Designing a minibinder for spermidine N(1)-acetyltransferase

The starting design is a 69-residue minibinder that lays a strand along the edge of a target sheet and wraps its helices and a long loop over the neighboring surface. Its target is spermidine N(1)-acetyltransferase from the Terrabacteria group, possibly just one domain of it. Every structure and every effect on binding described here is computed, not measured.

Target sequence: MTAESDATHWAIEFAGRFIGTARLHSIIPADRRARYAIGILDRDAIGLGLGTEVTLAILRHGFQTLNLHRIDLRVLAYNDRAIRCYLRCGFVEEGRERDAALVGGHWYDDVMMSILEHEWSPRTPR

Starting design: MKHKKISLHELTEEESKKLMKLAKEALKIGKEDEEKGLKQFQNFLKKYFPRFNINIEIKNLEDVKQMLR

Here is the predicted structure of the unmutated complex.
Amino acid sequence: MTAESDATHWAIEFAGRFIGTARLHSIIPADRRARYAIGILDRDAIGLGLGTEVTLAILRHGFQTLNLHRIDLRVLAYNDRAIRCYLRCGFVEEGRERDAALVGGHWYDDVMMSILEHEWSPRTPR
Amino acid sequence: MKHKKISLHELTEEESKKLMKLAKEALKIGKEDEEKGLKQFQNFLKKYFPRFNINIEIKNLEDVKQMLR
């Protein structure tokens, strides 16, 4: 157990090539929580279910290996694909951060989502 | 059929810190010149992470920004 680690970071490989990274960061062992981030840089890999596969693997790691209770994330409010992916993985929307990101000269909200350990299972949550 | 499509490769602490630093630098440069920021990030990924097969073209800095969230 890496109780004092504040992050775990992975490179994502698909079909023999690097396509992006994912991490659990802001790990607070005393509160058994962490924040999840994923960035798929290969636009041709989007839409293949890879974000779902990565997210489920990292949730397993967070709950089973790191003994977390809560994993949360934030996602741009217009990113419908990512939000649907997170909902499929069992995340629940819990709030909104107004004007949290500047993209292309425009301010956008973040949607905040989380999943708790009792809502997660190796099979489909719920 | 195969059960998983991807592999996850844990980065060392040093690799993680370097990657995060490079991403932040690219975003800083990209505020003034998006193409320059993208090119620098792409080149540094290839230079500092040769153990990964980096053969993709990164199309916009929003994808890099997403890595940091």
């Amino acid at each position: 157990m890496t109780a004092e680690s504040d992050a775990t970071h992975w490179a994502i490989e698909f079909a023999g090539r690097f396509i992006g990274t994912a991490r659990l960061h802001s790990i607070i062992p005393a509160d058994r929580r962490a924040r999840y981030a994923i960035g798929i840089l290969d636009r041709d890999a989007i839409g293949l279910g890879l974000g779902t596969e990565v997210t489920l693997a990292i949730l397993r790691h967070g709950f089973q290996t790191l003994n977390l209770h809560r994993i949360d994330l934030r996602v741009l409010a217009y990113n419908d694909r990512a939000i649907r992916c997170y909902l499929r993985c069992g995340f629940v929307e819990e709030g909104r951060e107004r004007d949290a990101a500047l993209v292309g000269g425009h301010w956008y909200d973040d949607v905040m989502m989380s999943i708790l350990e009792h809502e997660w299972s190796p099979r489909t949550p719920r | 059929m195969k059960h998983k499509k991807i592999s996850l490769h844990e980065l060392t602490e040093e690799e993680s810190k370097k990657l995060m630093k490079l991403a932040k630098e690219a975003l800083k440069i990209g505020k003034e010149d998006e193409e320059k920021g993208l090119k620098q990030f792409q080149n540094f990924l290839k230079k500092y992470f040769p153990r990964f097969n980096i053969n993709i073209e990164i199309k916009n800095l929003e994808d890099v920004k997403q890595m940091l969230r």

The binder's strand pairs with target H9, A11 and E13, while binder I6 and L8 rest on a greasy patch around target V54. Binder F52, I54 and I56 gather around target F18, and the binder's tail reaches target R23, H25 and D110. Each mutant is compared with the incumbent, the best design so far, and all changes are in the binder.

Problem: What does E10R+L19A+F52D do to the starting design?

Solution: It is predicted to be very harmful. Binder F52 covers target A11 and F18, whereas aspartate abandons both and brings a negative charge near target E13, probably a repulsive pairing. Alanine at 19 loses target T21 and only grazes target H9.

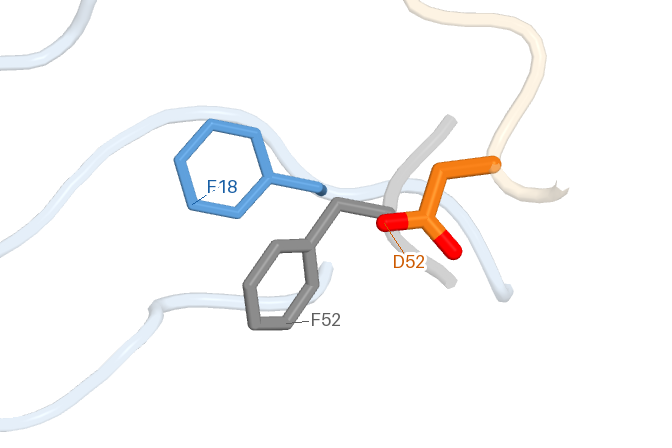
F52D near target F18, with the old binder overlaid on the new pose, the old side chain gray, the new one orange and the target blue. The close-ups each come from a single predicted structure, whose polar contacts are dashed; the text goes by what most predictions agree on, which may be fewer bonds.

Problem: How does I6Y+L11N+N53W+E62T fare?

Solution: The prediction is strongly harmful. Tyrosine at 6 gains a hydrogen bond to the target E53 backbone but leaves target F14. Polar asparagine at 11 releases target W10, and tryptophan at 53 loses the bonds to target G16 and F18. Threonine's new bond to target Y78 evidently cannot compensate.

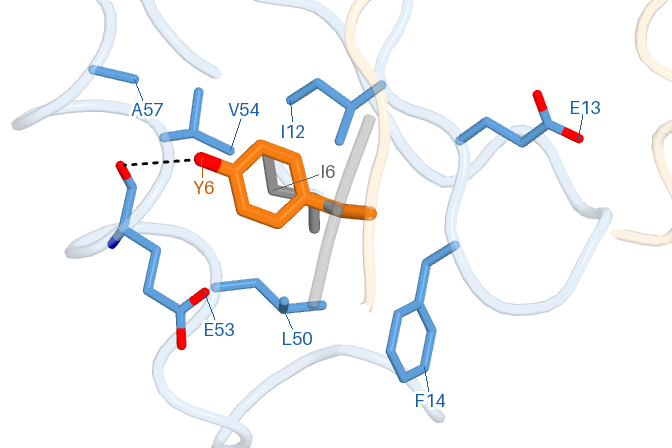
I6Y among target F14, L50, E53 and V54.

Problem: What follows from E10M+M20A+I58L?

Solution: This mutant is predicted to be harmful. Methionine at 10 adds contact with target W10, and leucine at 58 keeps target L41. Alanine at 20, however, is too short to reach target H9 and R23, which may be the cost.

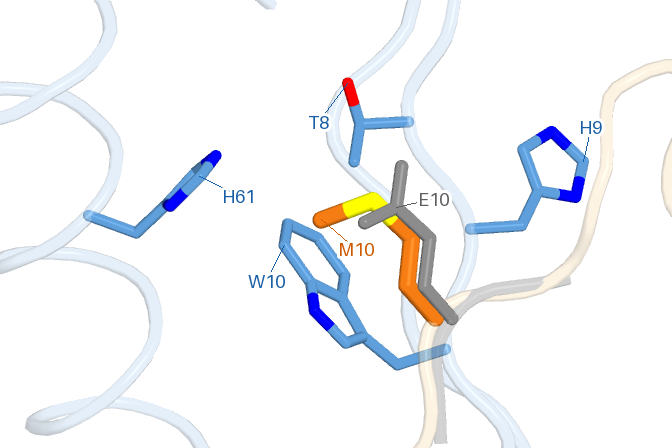
E10M beside target T8, H9 and W10.

Problem: What is the effect of L11G+I56V+K65R?

Solution: A very harmful effect is predicted. Glycine at 11 preserves the backbone bond to target H9 but has no side chain to cover it or target W10. The shorter valine at 56 loses target L41, and arginine at 65 trades a bond to the target L102 backbone for contact with target V103.

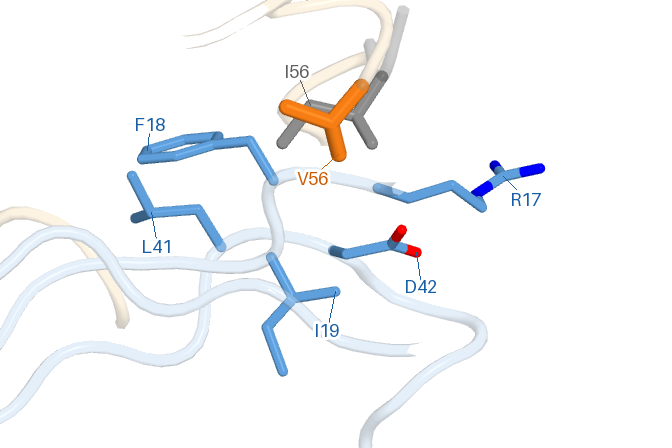
I56V with target F18, L41 and D42.

Problem: Where does S16Q+F52A+I56L lead?

Solution: The combination is predicted to be severely harmful. Glutamine at 16 lacks serine's hydrogen bond to target H9, alanine at 52 gives up target A11, and leucine at 56 gives up target L41. Both the polar fit and the nonpolar cover seem to suffer.

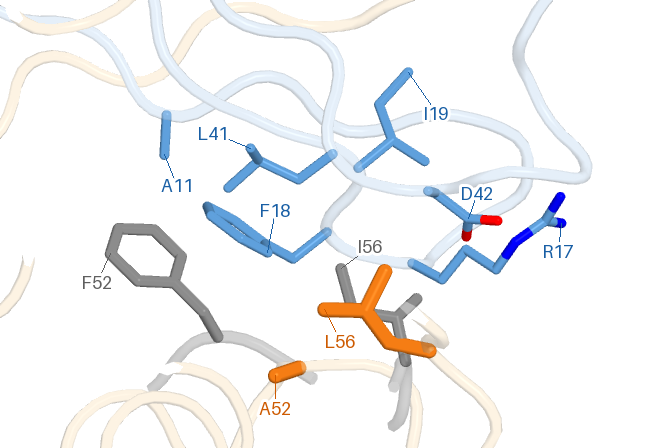
I56L and F52A near target A11, F18 and L41.

Problem: How does H9I+N53D+V64I+Q66D compare?

Solution: It is predicted to be helpful and becomes the incumbent, with all four changes carried forward. Isoleucine at 9 keeps the backbone bond to target A11 and leans on target E13 instead of hydrogen-bonding to it. Its branched side chain suits a strand, which may steady the pairing. Aspartate at 53 retains the bond to target F18 but not to target G16, and binder positions 64 and 66 remain peripheral. The contacts do not single out a cause.

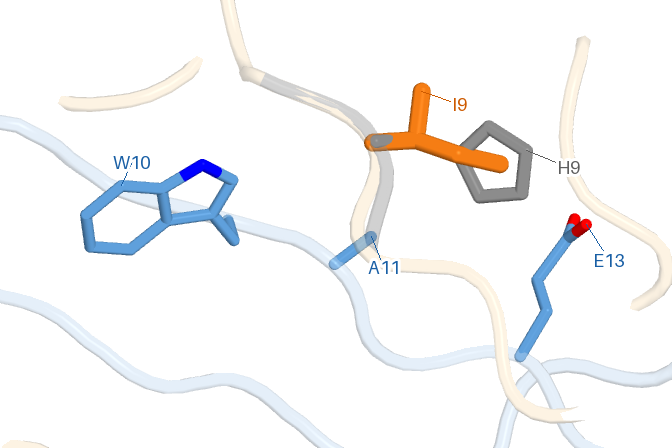
H9I next to target W10, A11 and E13.

Problem: What happens with I6L+N60D+D63G?

Solution: These changes are predicted to be helpful, and all three pass into the new incumbent. Leucine at 6 reaches target F14, which isoleucine no longer touches in the preceding design, while keeping target L50, E53 and V54. The binder's first three residues also settle against that target helix. These gains may outweigh glycine's loss of the salt bridge from binder 63 to target R43. Aspartate at 60 makes no lasting contact.

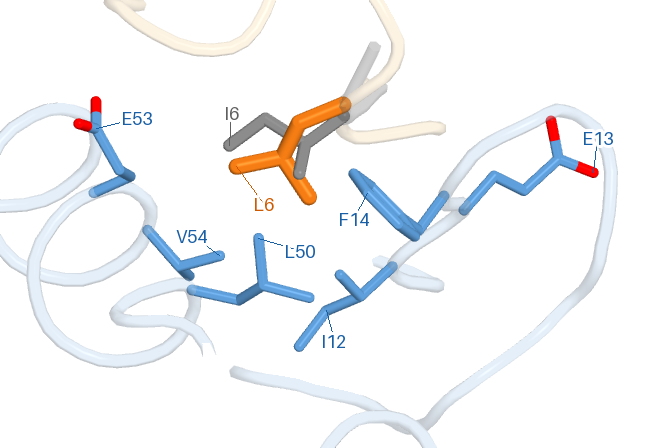
I6L among target F14, L50, E53 and V54.

Problem: What comes of L11V+F52V+E57R+R69Q?

Solution: The result is predicted to be very harmful. The binder shifts, and its positions 52, 57 and 69 all disengage. Gone are the ring now resting on target A11 and E13, a backbone bond to target R43, and the tail's links to target H25, R74 and D110. Valine at 11 keeps leucine's partners.

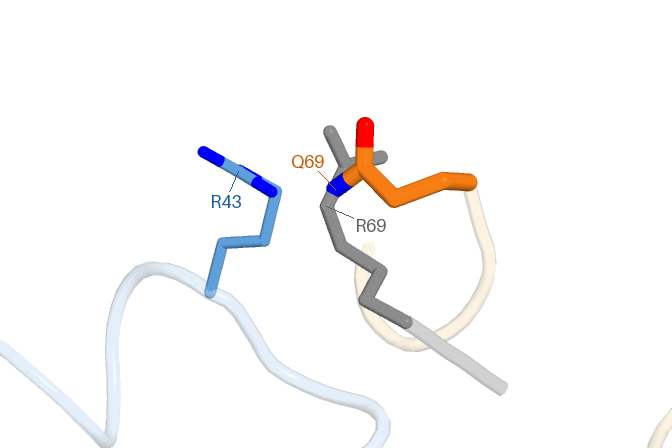
R69Q with target R43, the old binder overlaid on the new pose.

Problem: What does L6Y+S7F+I9Y do?

Solution: The three aromatics together are predicted to be harmful. Strand pairing survives, and tyrosine at 9 adds a hydrogen bond to target E13. Tyrosine at 6 again misses target F14, and the binder's N-terminus loses contacts with the target helix, suggesting that the ring fits this patch poorly.

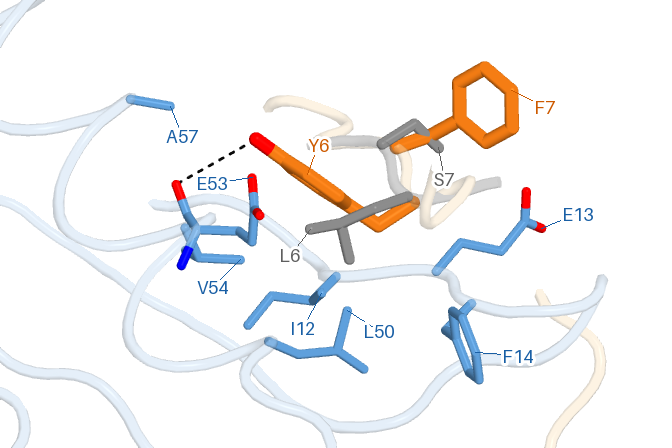
L6Y and S7F near target E13, F14, L50 and V54.

Problem: How does F52H+K59M+E62I+M67I turn out?

Solution: It is predicted to be highly harmful. Histidine at 52 bonds to target E13 but leaves target A11. Methionine at 59 loses a hydrogen bond to target R43, and isoleucine at 62 cannot replace glutamate's bond to target Y78. Isoleucine at 67 keeps methionine's partners, so the other changes are likelier causes.

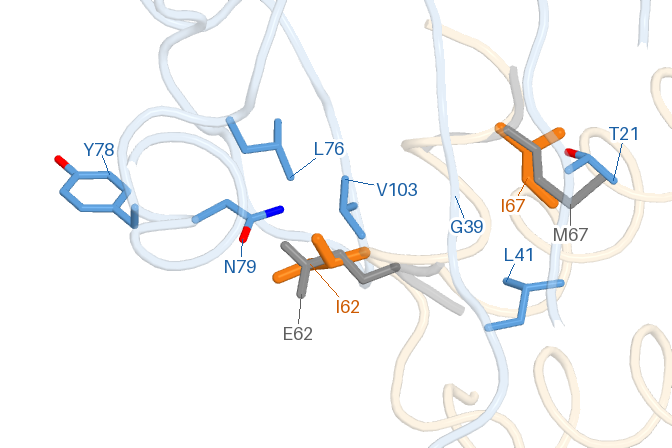
M67I and E62I with target L41, L76 and Y78.

Problem: What should be expected of K2Y+S7H+R69F?

Solution: A harmful outcome is predicted. Uncharged phenylalanine at 69 forfeits the salt bridge to target D110 and the bonds to target H25 and R74. Arginine therefore seems useful here despite the like charge of target R74. Tyrosine at 2 also loosens its hold on target E53.

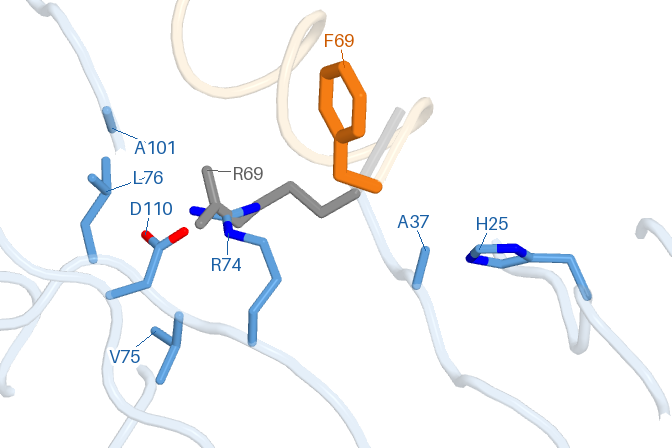
R69F near target H25, R74 and D110.

Problem: What does D53E+E57R+K59E+M67F bring?

Solution: The mutant is predicted to be harmful. Glutamate at 59 forms a salt bridge with target R43, but binder 57 and 59 lose their backbone bonds to target R43 and L41, which may matter more. Phenylalanine at 67 swaps target L41 for contacts around target T21, and glutamate at 53 adds a backbone bond to target G16.

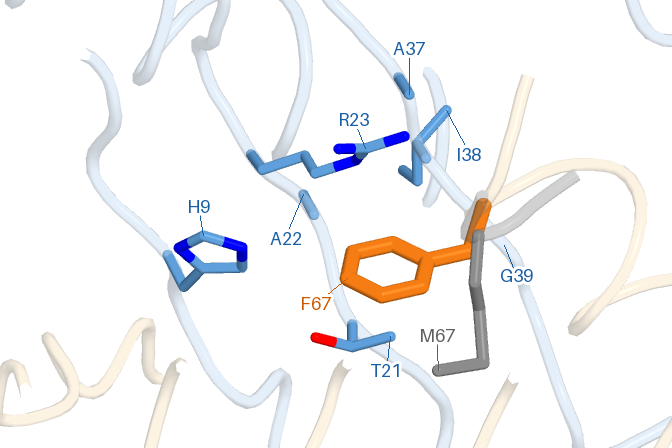
M67F against target H9, T21, A22 and R23.

Problem: How does K2R+D53Q+E62K+I64A perform?

Solution: Together these are predicted to be harmful. Reversing the charge at 62 removes the hydrogen bond to target Y78 and the contact with target L76. Glutamine at 53 leaves target R17, whose positive charge plausibly prefers an acid, and arginine at 2 only brushes target E53.

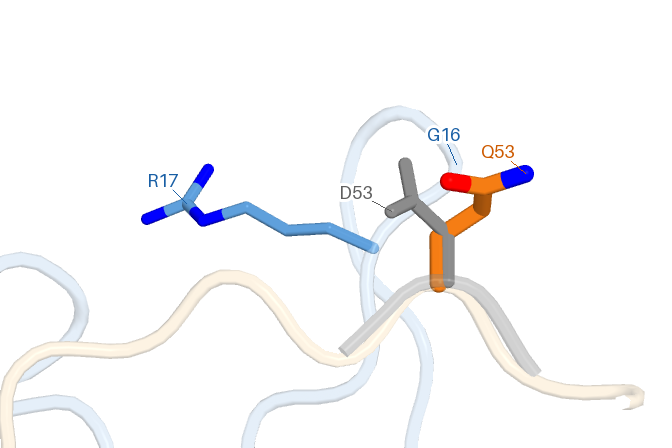
D53Q beside target G16 and R17.

Problem: What is the outcome of I9F+L19V+E57F?

Solution: The prediction is harmful. Both phenylalanines keep their predecessors' contacts, but the shorter valine at 19 no longer reaches target T21. Binder E62 also slips off target L76, and binder L68 loses its bond to target R23, so the effect may be partly indirect.

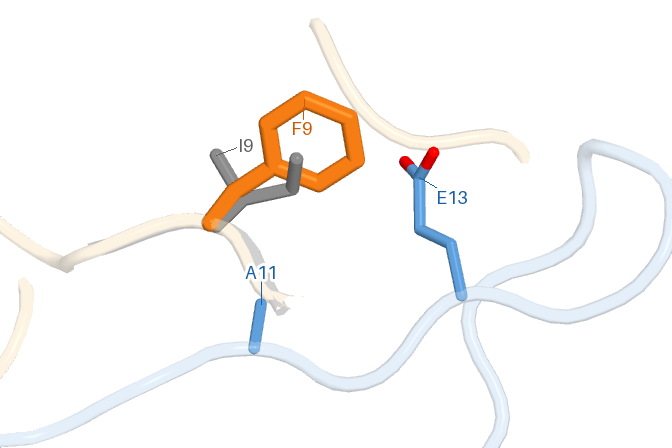
I9F with target A11 and E13.

Problem: What results from L6V+L11Y+E57D+D66S?

Solution: This set is predicted to be harmful. Tyrosine at 11 spreads onto target A11 and T21, and aspartate at 57 adds a salt bridge to target R43. Valine at 6 trades target F14 and E53 for target I12, and the binder's N-terminus loses contacts. The contacts leave the cause unclear.

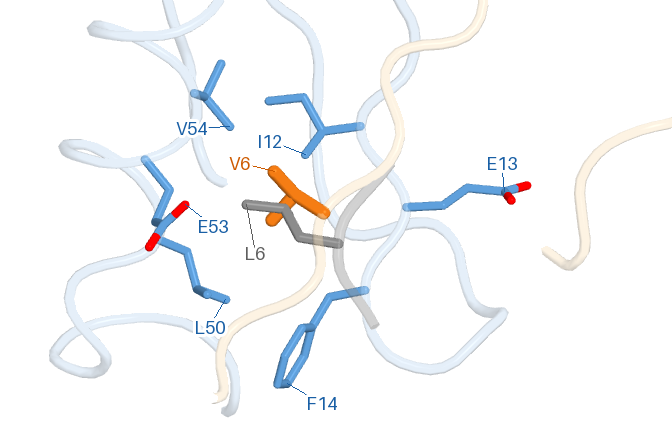
L6V near target I12, F14, L50 and V54.

Problem: How does M1Q+K2Q+E57D measure up?

Solution: It is predicted to be harmless, with no real gain, and the incumbent stays. The glutamines give up target A57 and most contact with target E53, while aspartate at 57 gains a salt bridge to target R43 and a bond to target D42. Either the effects cancel or neither matters much.

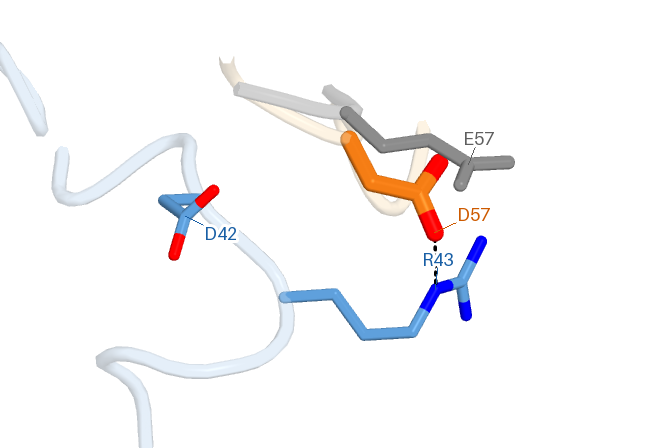
E57D beside target D42 and R43.

Problem: What about K5M+L6V+L45F+K65R?

Solution: These changes are predicted to be harmless, leaving the incumbent in place. Methionine at 5 moves from target A15 toward target L50 and keeps target F14, perhaps covering for the smaller valine at 6. Phenylalanine at 45 reaches target F18, while the binder's N-terminus again loses contacts. Valine at 6 is thus tolerable in some company.

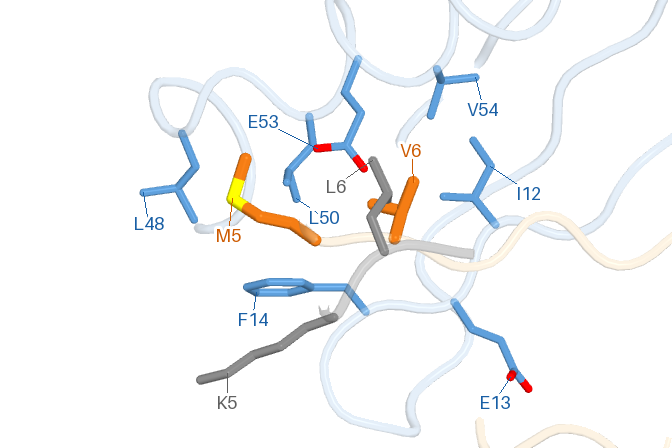
L6V and K5M among target I12, F14, L50 and E53.

Problem: What does S7N+F52V+I56F produce?

Solution: The effect is predicted to be harmful. Valine at 52 leaves target A11 and E13 for target F18, while phenylalanine at 56 leaves target F18 and gains target I19 and L41. The rearranged loop loses a backbone bond to target R43, and a new bond from asparagine at 7 to target E13 apparently falls short of repaying this.

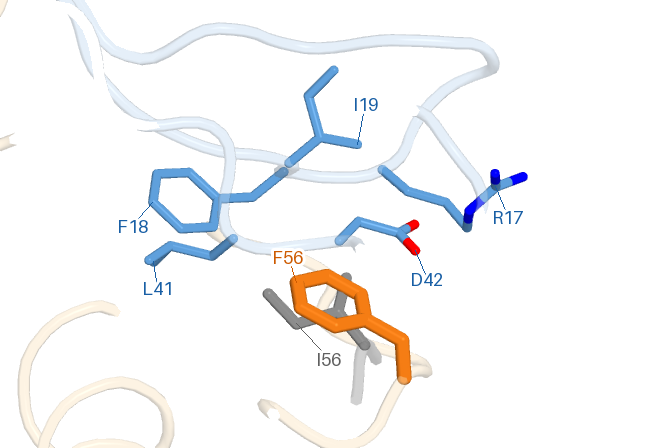
I56F with target F18, I19, L41 and D42.

Problem: How does K5Y+I9R+S16T+M20W come out?

Solution: It is predicted to be very harmful. Arginine at 9 loses contact with target E13 and forms no salt bridge despite the opposite charges. Threonine at 16, like glutamine earlier, lacks serine's bond to target H9. The rings at 5 and 20 find no new partners, and binder L19 drifts off target T21.

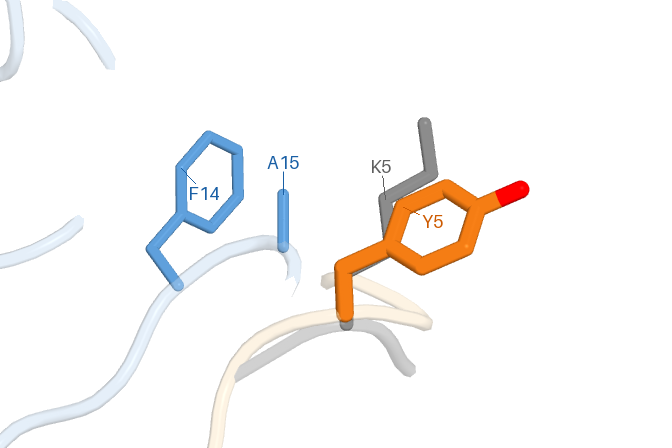
K5Y next to target F14 and A15.

The best design overall is the start plus H9I+N53D+V64I+Q66D and I6L+N60D+D63G. It is predicted to be far better than the start, and its interface is modelled with confidence.

Final design: MKHKKLSLIELTEEESKKLMKLAKEALKIGKEDEEKGLKQFQNFLKKYFPRFDINIEIKDLEGIKDMLR

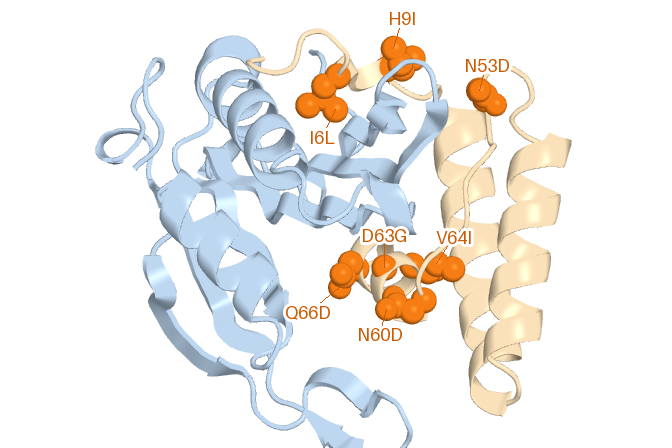
The final complex, with the target pale blue, the binder pale orange and side chains that differ from the start as orange spheres.

What does this target want from a binder? Since every mutant combines changes, preferences at single positions are inferences. The predictions favor a strand paired with target H9, A11 and E13, with aliphatic side chains at binder 6, 8, 9 and 11. Leucines at 6 and 8 cover the patch around target V54, isoleucine at 9 lies on target E13, and leucine at 11 meets target W10. Around target H9, they favor a small hydrogen-bonding serine at binder 16 and long nonpolar side chains at 19 and 20.

In the binder's loop, they favor phenylalanine at 52, isoleucines at 54 and 56 against target F18, and backbone bonds to target L41 and R43. Toward the tail, they favor glutamate at 62 for target Y78 and arginine at 69 for target D110.

The predictions argue against tyrosine at binder 6, shortening 19 or 20, and replacing binder L11, S16, F52, I56, E62 or R69, as every mutant that does so fares worse. They give no reason to trade backbone bonds or nonpolar cover for an extra salt bridge to target R43.